# Substitutions in a minibinder against a glutaredoxin-like protein

The target was a glutaredoxin-like protein from the fungal group leotiomyceta.

Target sequence: MFRATSRLLKCRITLFTRENCSLCDTAKSVVATVGKTTPFKYQEVNVMEPGQEKWRAVYEFDTPVIHVEKASSGETTSSARKLMHRFKEEEVSRLIEEVERS

Starting minibinder: NKKYIKRIIKIKLKYAEKIARYIAEIEIELKDRGEELSEEEENFRTYVKNTIIILRKLLKILA

Co-folded model of the target and the binder:
Amino acid sequence: MFRATSRLLKCRITLFTRENCSLCDTAKSVVATVGKTTPFKYQEVNVMEPGQEKWRAVYEFDTPVIHVEKASSGETTSSARKLMHRFKEEEVSRLIEEVERS
Amino acid sequence: NKKYIKRIIKIKLKYAEKIARYIAEIEIELKDRGEELSEEEENFRTYVKNTIIILRKLLKILA
Repeated sequence: MFRATSRLLKCRITLFTRENCSLCDTAKSVVATVGKTTPFKYQEVNVMEPGQEKWRAVYEFDTPVIHVEKASSGETTSSARKLMHRFKEEEVSRLIEEVERS
Repeated sequence: NKKYIKRIIKIKLKYAEKIARYIAEIEIELKDRGEELSEEEENFRTYVKNTIIILRKLLKILA
């Protein structure tokens, strides 16, 4: 019996975006490409949406930002491992490995 | 006058937001060169972000 299904989704990536964000499409593509070979839970947060005032306060001018955390953790927090502005597939993959080892 | 106070705060907020966007553009350029903001520049970035937070709170109180 294959028993690693829950282990395949050990990480969650949260992508913080906004409108009028030239680098956000590139970041989405980078994360999507990594997702083809590395399983993770995925969610997006538009920091400008109503109800996201906490994340607007910290990331409004810094998008795109990703948080990489254990999938079992609660809601994402500002202490999560992160990459900001511009990042490559290798950086995302490396961060996932680091989070999975922790 | 509450109306005039709100107007002044909105002007200050608009200016602070422009500065924050400019700092972000600088950070992107520095990252492209493998560089970071200096400690002084980081302190200024934090000051601008805190100013925006304070001004938005004041507008909410005066609403």

The target's site included helix residues Leu23, Arg56, Ala57 and Val58, strand residue Met84, and loop residues Arg18, Met48, Glu60, Phe61, Asp62, His85 and Arg86. The 63-residue binder faced it with two helices.

All structures and binding effects described here came from computation, with no experimental measurement. A script made each mutant from the incumbent, the best design so far, against which it was then judged.

## A24L and E27D

On the binder's first helix, Ala24 rested against target Phe61, and Glu27 lay near the similarly charged target Asp62. Changing them to leucine and aspartate was predicted to be harmful. The mutant had no reliable placement. Leucine may have crowded Phe61, while aspartate retained the negative charge.

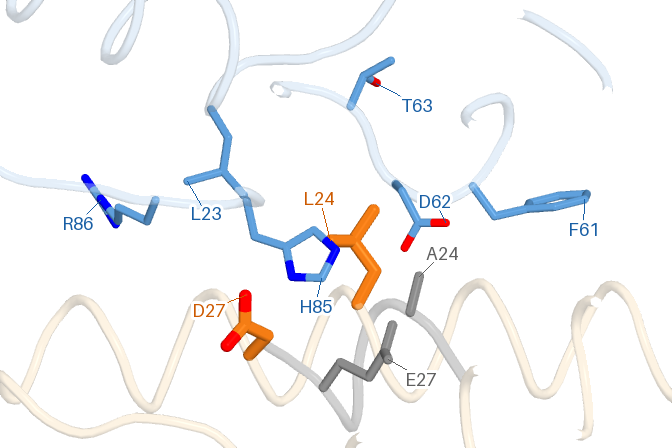
A24L and E27D near target Phe61 and Asp62, with old side chains in gray, new ones in orange and target residues in blue. Only one of the repeated predictions is pictured each time, with dashes for its possible hydrogen bonds; the description keeps to bonds found in a majority of the models.

## R56Y

Binder Arg56, on the second helix, formed a salt bridge with target Glu60 but also approached the target's own Arg56. With tyrosine there, the design was less likely to bind, by the model. Its position became uncertain, perhaps because nothing in this setting made up for the salt bridge.

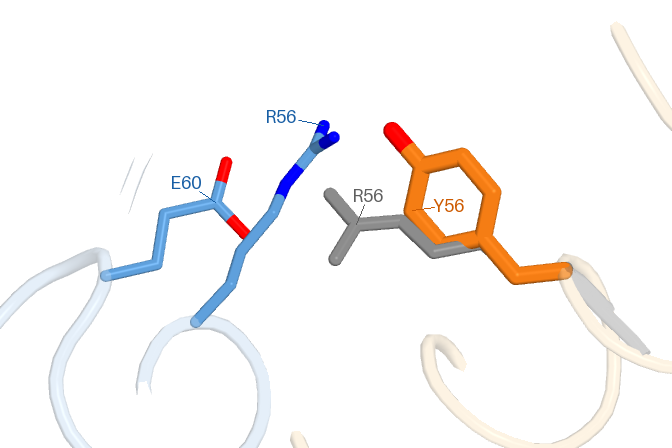
R56Y, overlaid on the incumbent's pose, beside target Arg56 and Glu60.

## E27K and R56F

This mutant reversed the charge of binder Glu27, near target Asp62, and put phenylalanine in place of the arginine bridging to target Glu60. The pair was predicted to be harmful, and no dependable complex emerged. Phenylalanine cannot form that bridge, a loss that could have masked any benefit from lysine.

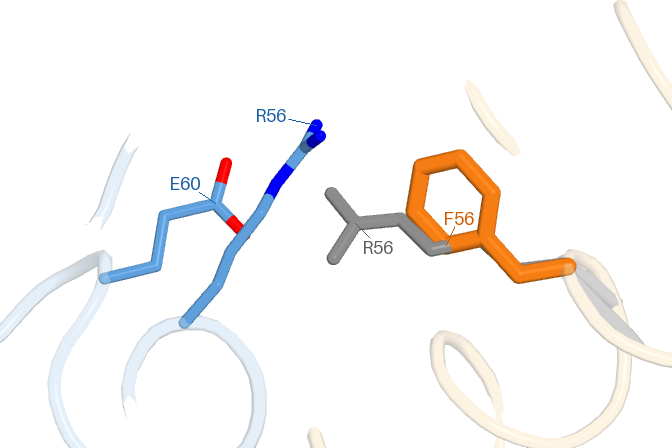
R56F, superimposed on the incumbent, with target Arg56 and Glu60.

## R21N and I28Q

In the first helix, Arg21 lay against target Phe61, and Ile28 touched target Leu23 and His85. By the model, asparagine and glutamine in their places made binding less likely. The new contacts could not be established, but shortening one side chain and making the other polar plausibly weakened nonpolar packing.

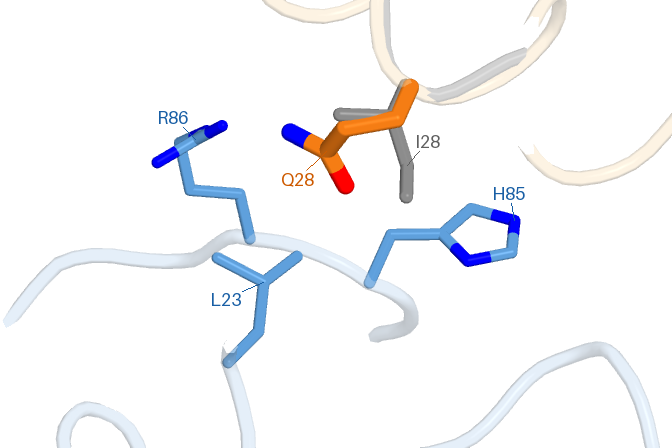
I28Q, placed on the incumbent's pose, among target Leu23, His85 and Arg86.

## E17K and E27N

Both of these binder glutamates faced negative charge: Glu17 sat near target Glu60 while touching Phe61, and Glu27 sat near target Asp62. Substituting lysine and asparagine was predicted to be very helpful, and this mutant became the incumbent.

Lys17 kept the Phe61 contact, while Asn27 only grazed target Asp62 and His85. Binder Lys31 lost its hydrogen bonds to the backbone of target Met84 and Arg86 and settled against His85, and the two Arg56 side chains came into contact. Relief of repulsion from the acidic loop was the likely benefit, though neither substitution was tested alone.

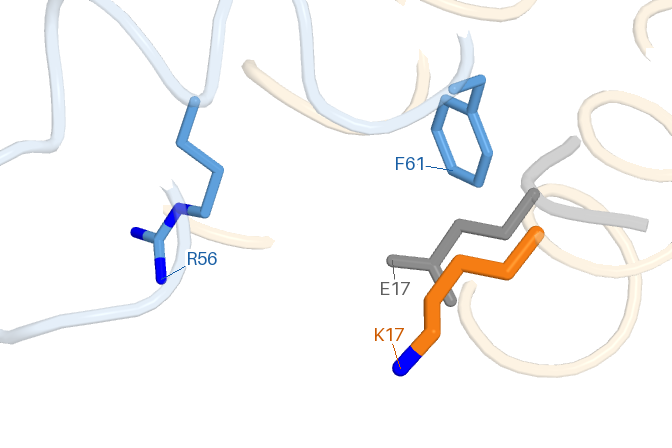
E17K with target Arg56 and Phe61.

## R56Y with Lys17 and Asn27 in place

Binder Arg56 now leaned on target Arg56 and still bridged to target Glu60. Exchanging it for tyrosine left the design far less likely to bind, by the model. No convincing arrangement was found, suggesting that this incumbent also depended on the arginine's salt bridge.

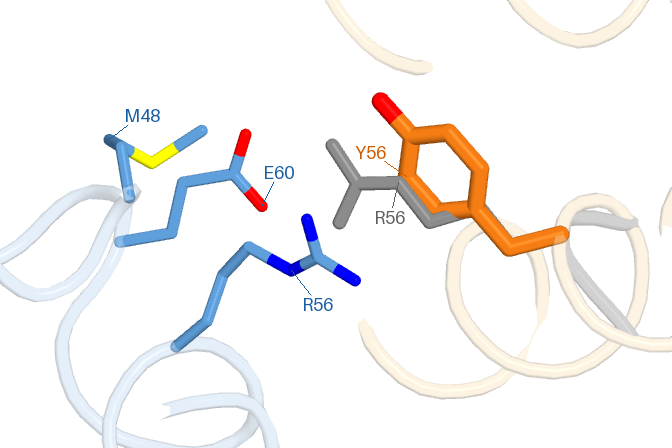
R56Y, overlaid on the incumbent, near target Met48, Arg56 and Glu60.

## Y22S and R56Y

The same replacement of the bridging arginine was paired with serine at binder Tyr22, a first-helix residue with no consistent target contact. The combination was predicted to be very harmful and gave no trustworthy pose. Since R56Y alone had already done badly, this revealed little about Y22S except that it offered no rescue.

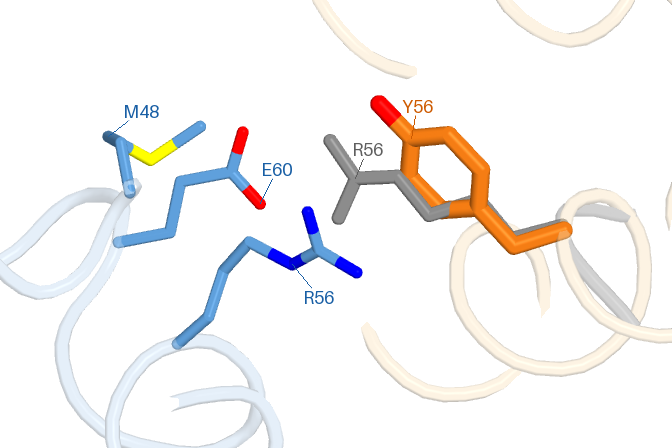
R56Y from the double mutant, set on the incumbent's pose, with target Met48, Arg56 and Glu60.

## A24Y and I52K

Binder Ala24 and Ile52 touched target Phe61 from the first and second helices, respectively. With tyrosine and lysine there, binding was much less likely, by the model. The binder adopted a different pose, in which Tyr24 contacted target Arg18 and Phe61 and hydrogen-bonded to Thr63, while Lys52 scarcely reached target Asp62. Added bulk and charge probably disrupted the fit around the Phe61 ring. New contacts did not by themselves mean a better interface.

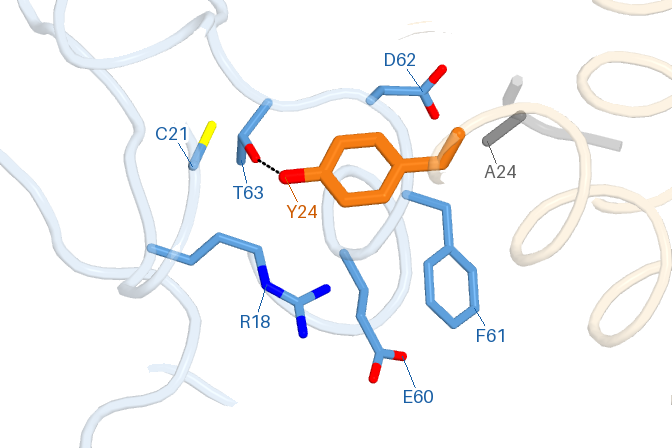
A24Y amid target residues including Arg18, Phe61 and Thr63.

## A24S and I52V

The same two neighbours of target Phe61 were changed to serine, which adds a hydroxyl to alanine, and valine, one carbon smaller than isoleucine. These substitutions were predicted to be helpful and were carried forward.

Both new residues still touched Phe61, and binder Lys49 lost its hydrogen bond to the backbone of target Val58. The contacts did not explain the gain, although the ring may have sat more comfortably between the helices.

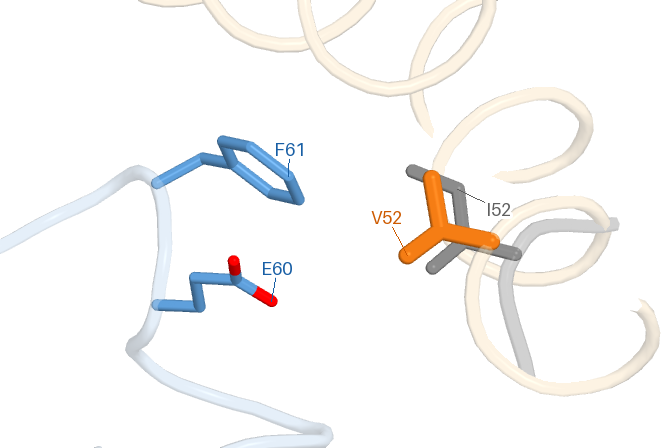
I52V beside target Glu60 and Phe61.

## S24D and K31D

Aspartate replaced both binder Ser24, against target Phe61, and binder Lys31, which touched and hydrogen-bonded to target His85. The model rated this mutant far less likely to bind and could not place it with confidence. Extra negative charge was probably unwelcome near the acidic loop, and the short Asp31 may have failed to reach His85.

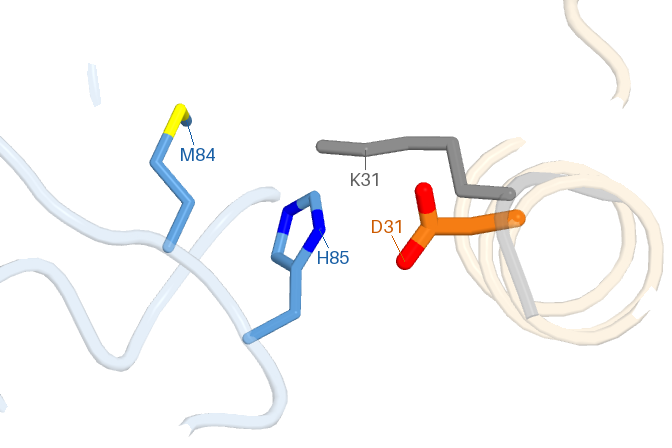
K31D, superimposed on the incumbent, with target Met84 and His85.

## K17L and S24I

Binder Lys17 and Ser24, both in contact with target Phe61, became leucine and isoleucine. This was predicted to be very harmful, leaving no well-defined complex. Although nonpolar groups often suit an aromatic ring, isoleucine may have been too bulky here, and leucine removed a positive charge from beside the acidic loop.

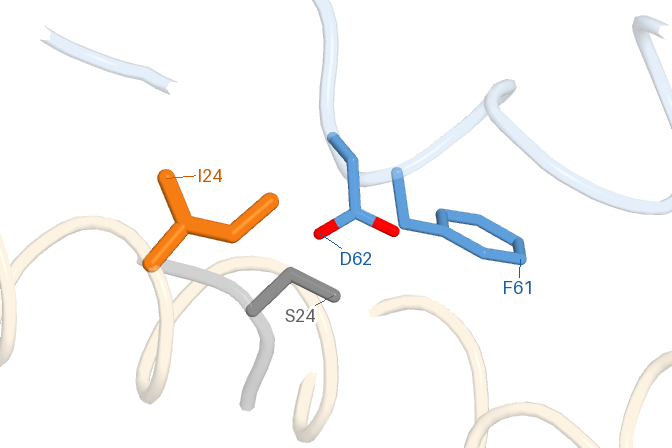
S24I next to target Phe61 and Asp62.

## A20Y and I53T

Ala20 on the first helix met target Phe61, while Ile53 on the second met target Ala57. Introducing tyrosine and threonine made the design much less likely to bind, by the model, and its placement was unresolved. Tyrosine may have lacked room, and threonine offered less nonpolar surface to Ala57.

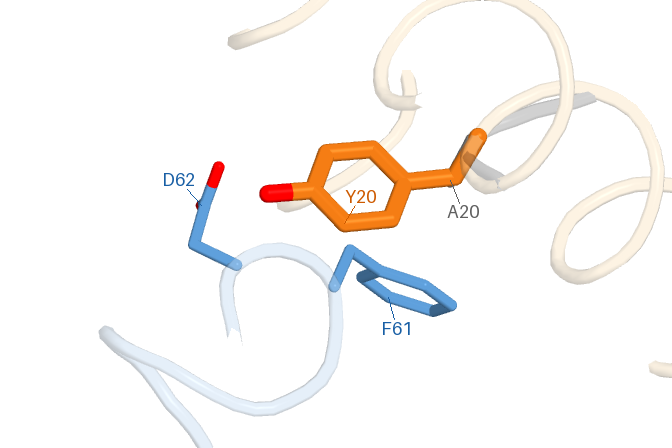
A20Y, laid over the incumbent's pose, near target Phe61 and Asp62.

## R56Y with Ser24 and Val52 in place

Binder Arg56 still paired with target Glu60 and pressed against the positively charged target Arg56. In this background, tyrosine was predicted to be helpful, and the mutant became the incumbent.

Tyr56 lay against both target residues and hydrogen-bonded to Glu60, while binder Lys17 gained a salt bridge to Glu60. Tyrosine plausibly relieved repulsion as lysine took over the ion pair. Yet Lys17 had also been present when R56Y did very badly. Only A24S and I52V distinguished this mutant from that earlier single substitution, so that pair may have adjusted the fit enough to allow the exchange.

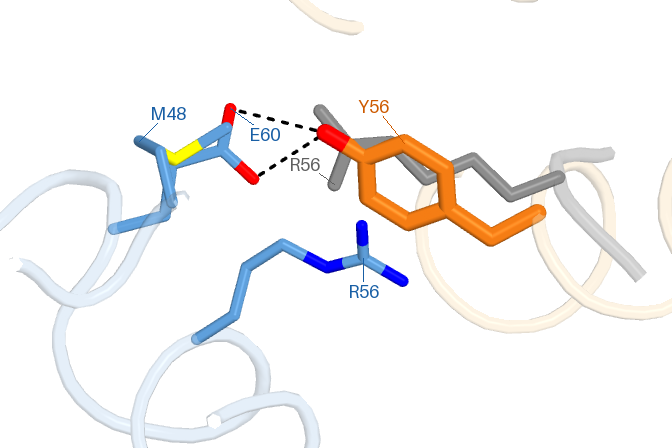
R56Y with target Met48, Arg56 and Glu60.

## K17S and I28Q

Binder Lys17 now bridged to target Glu60 as well as touching Phe61, and binder Ile28 rested on target Leu23 and His85. Serine and glutamine at these positions were predicted to be very harmful. No credible pose remained. Losing the salt bridge could account for this, as could the polar Gln28, which had appeared in an earlier unfavorable pair.

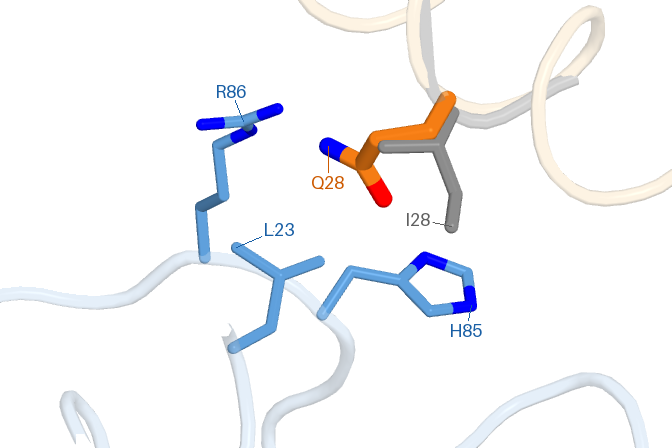
I28Q, overlaid on the incumbent, facing target Leu23, His85 and Arg86.

## K17Q and K49L

Glutamine and leucine replaced two binder lysines: Lys17, paired with target Glu60, and second-helix Lys49, paired with target Asp62. By the model, the result was far less likely to bind. Its geometry was uncertain, but neither neutral side chain could form a salt bridge, which probably loosened the hold on the acidic loop.

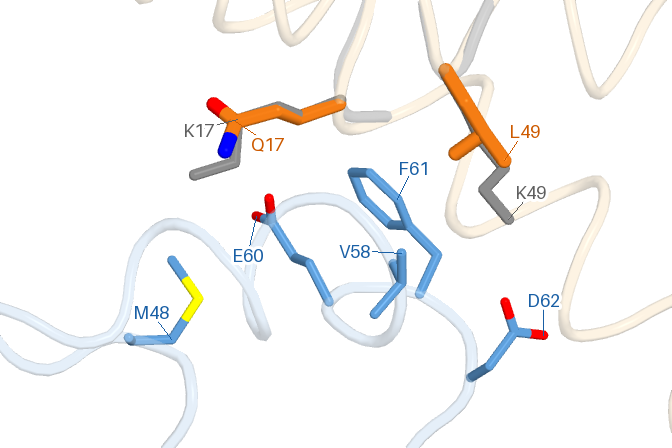
K49L and K17Q, set on the incumbent's pose, near target Val58, Glu60, Phe61 and Asp62.

## D32N

Asp32, on the binder's first helix, formed a salt bridge with target Arg86. Changing it to asparagine was predicted to be very harmful, and the binder could no longer be reliably positioned. Because asparagine keeps nearly the same shape without the charge, this lone substitution pointed to the importance of the ion pair.

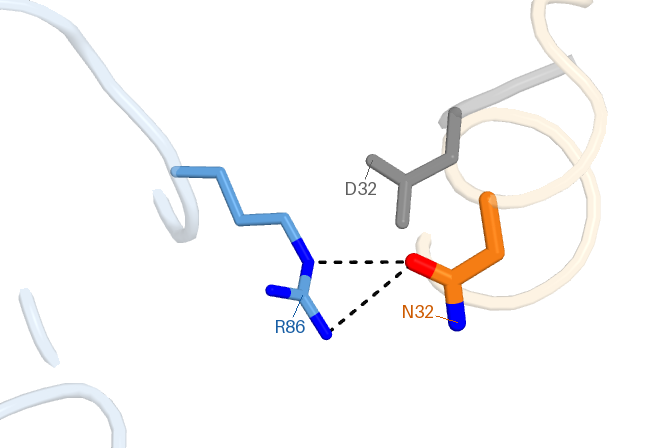
D32N, superimposed on the incumbent, opposite target Arg86.

## The design with E17K, A24S, E27N, I52V and R56Y

The best design overall carried these five substitutions. It had a confidently predicted interface and was, by the model, far more likely to bind than the starting design.

Final sequence: NKKYIKRIIKIKLKYAKKIARYISEINIELKDRGEELSEEEENFRTYVKNTVIILYKLLKILA

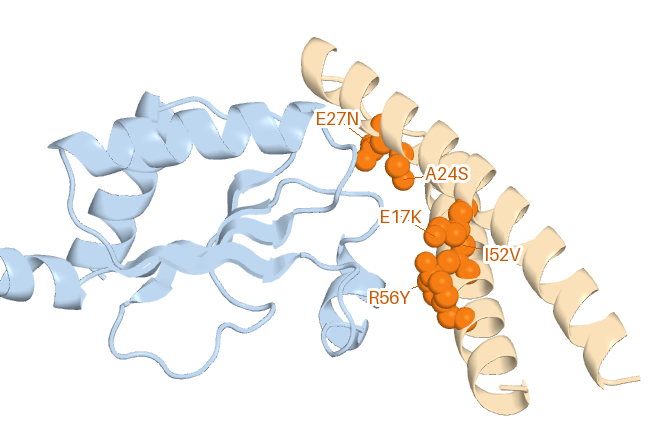
The whole final complex, with the target in pale blue, the binder in pale orange and side chains that differ from the start as orange spheres.

## What this target wanted from a binder

The predictions favored a close fit around target Phe61, supplied by binder Lys17, Ala20, Arg21, Ser24 and Val52, with small side chains at 20 and 24 and a compact nonpolar one at 52. Further nonpolar packing came from binder Ile28 against target Leu23 and His85, and binder Ile53 against target Ala57.

They also favored complementary charges: binder Lys17 opposite target Glu60, binder Arg45 and Lys49 opposite target Asp62, and binder Asp32 opposite target Arg86. Binder position 27 was neutral, and Lys31 hydrogen-bonded to target His85. Tyrosine at binder position 56 was favored only once Ser24 and Val52 had joined Lys17 and Asn27.

The predictions argued against acidic residues facing the acidic loop, bulky ones at 20 or 24, polar replacements for Ile28 and Ile53, and removing salt bridges without compensation. Most of these warnings rested on paired substitutions; only positions 32 and 56 were tested alone.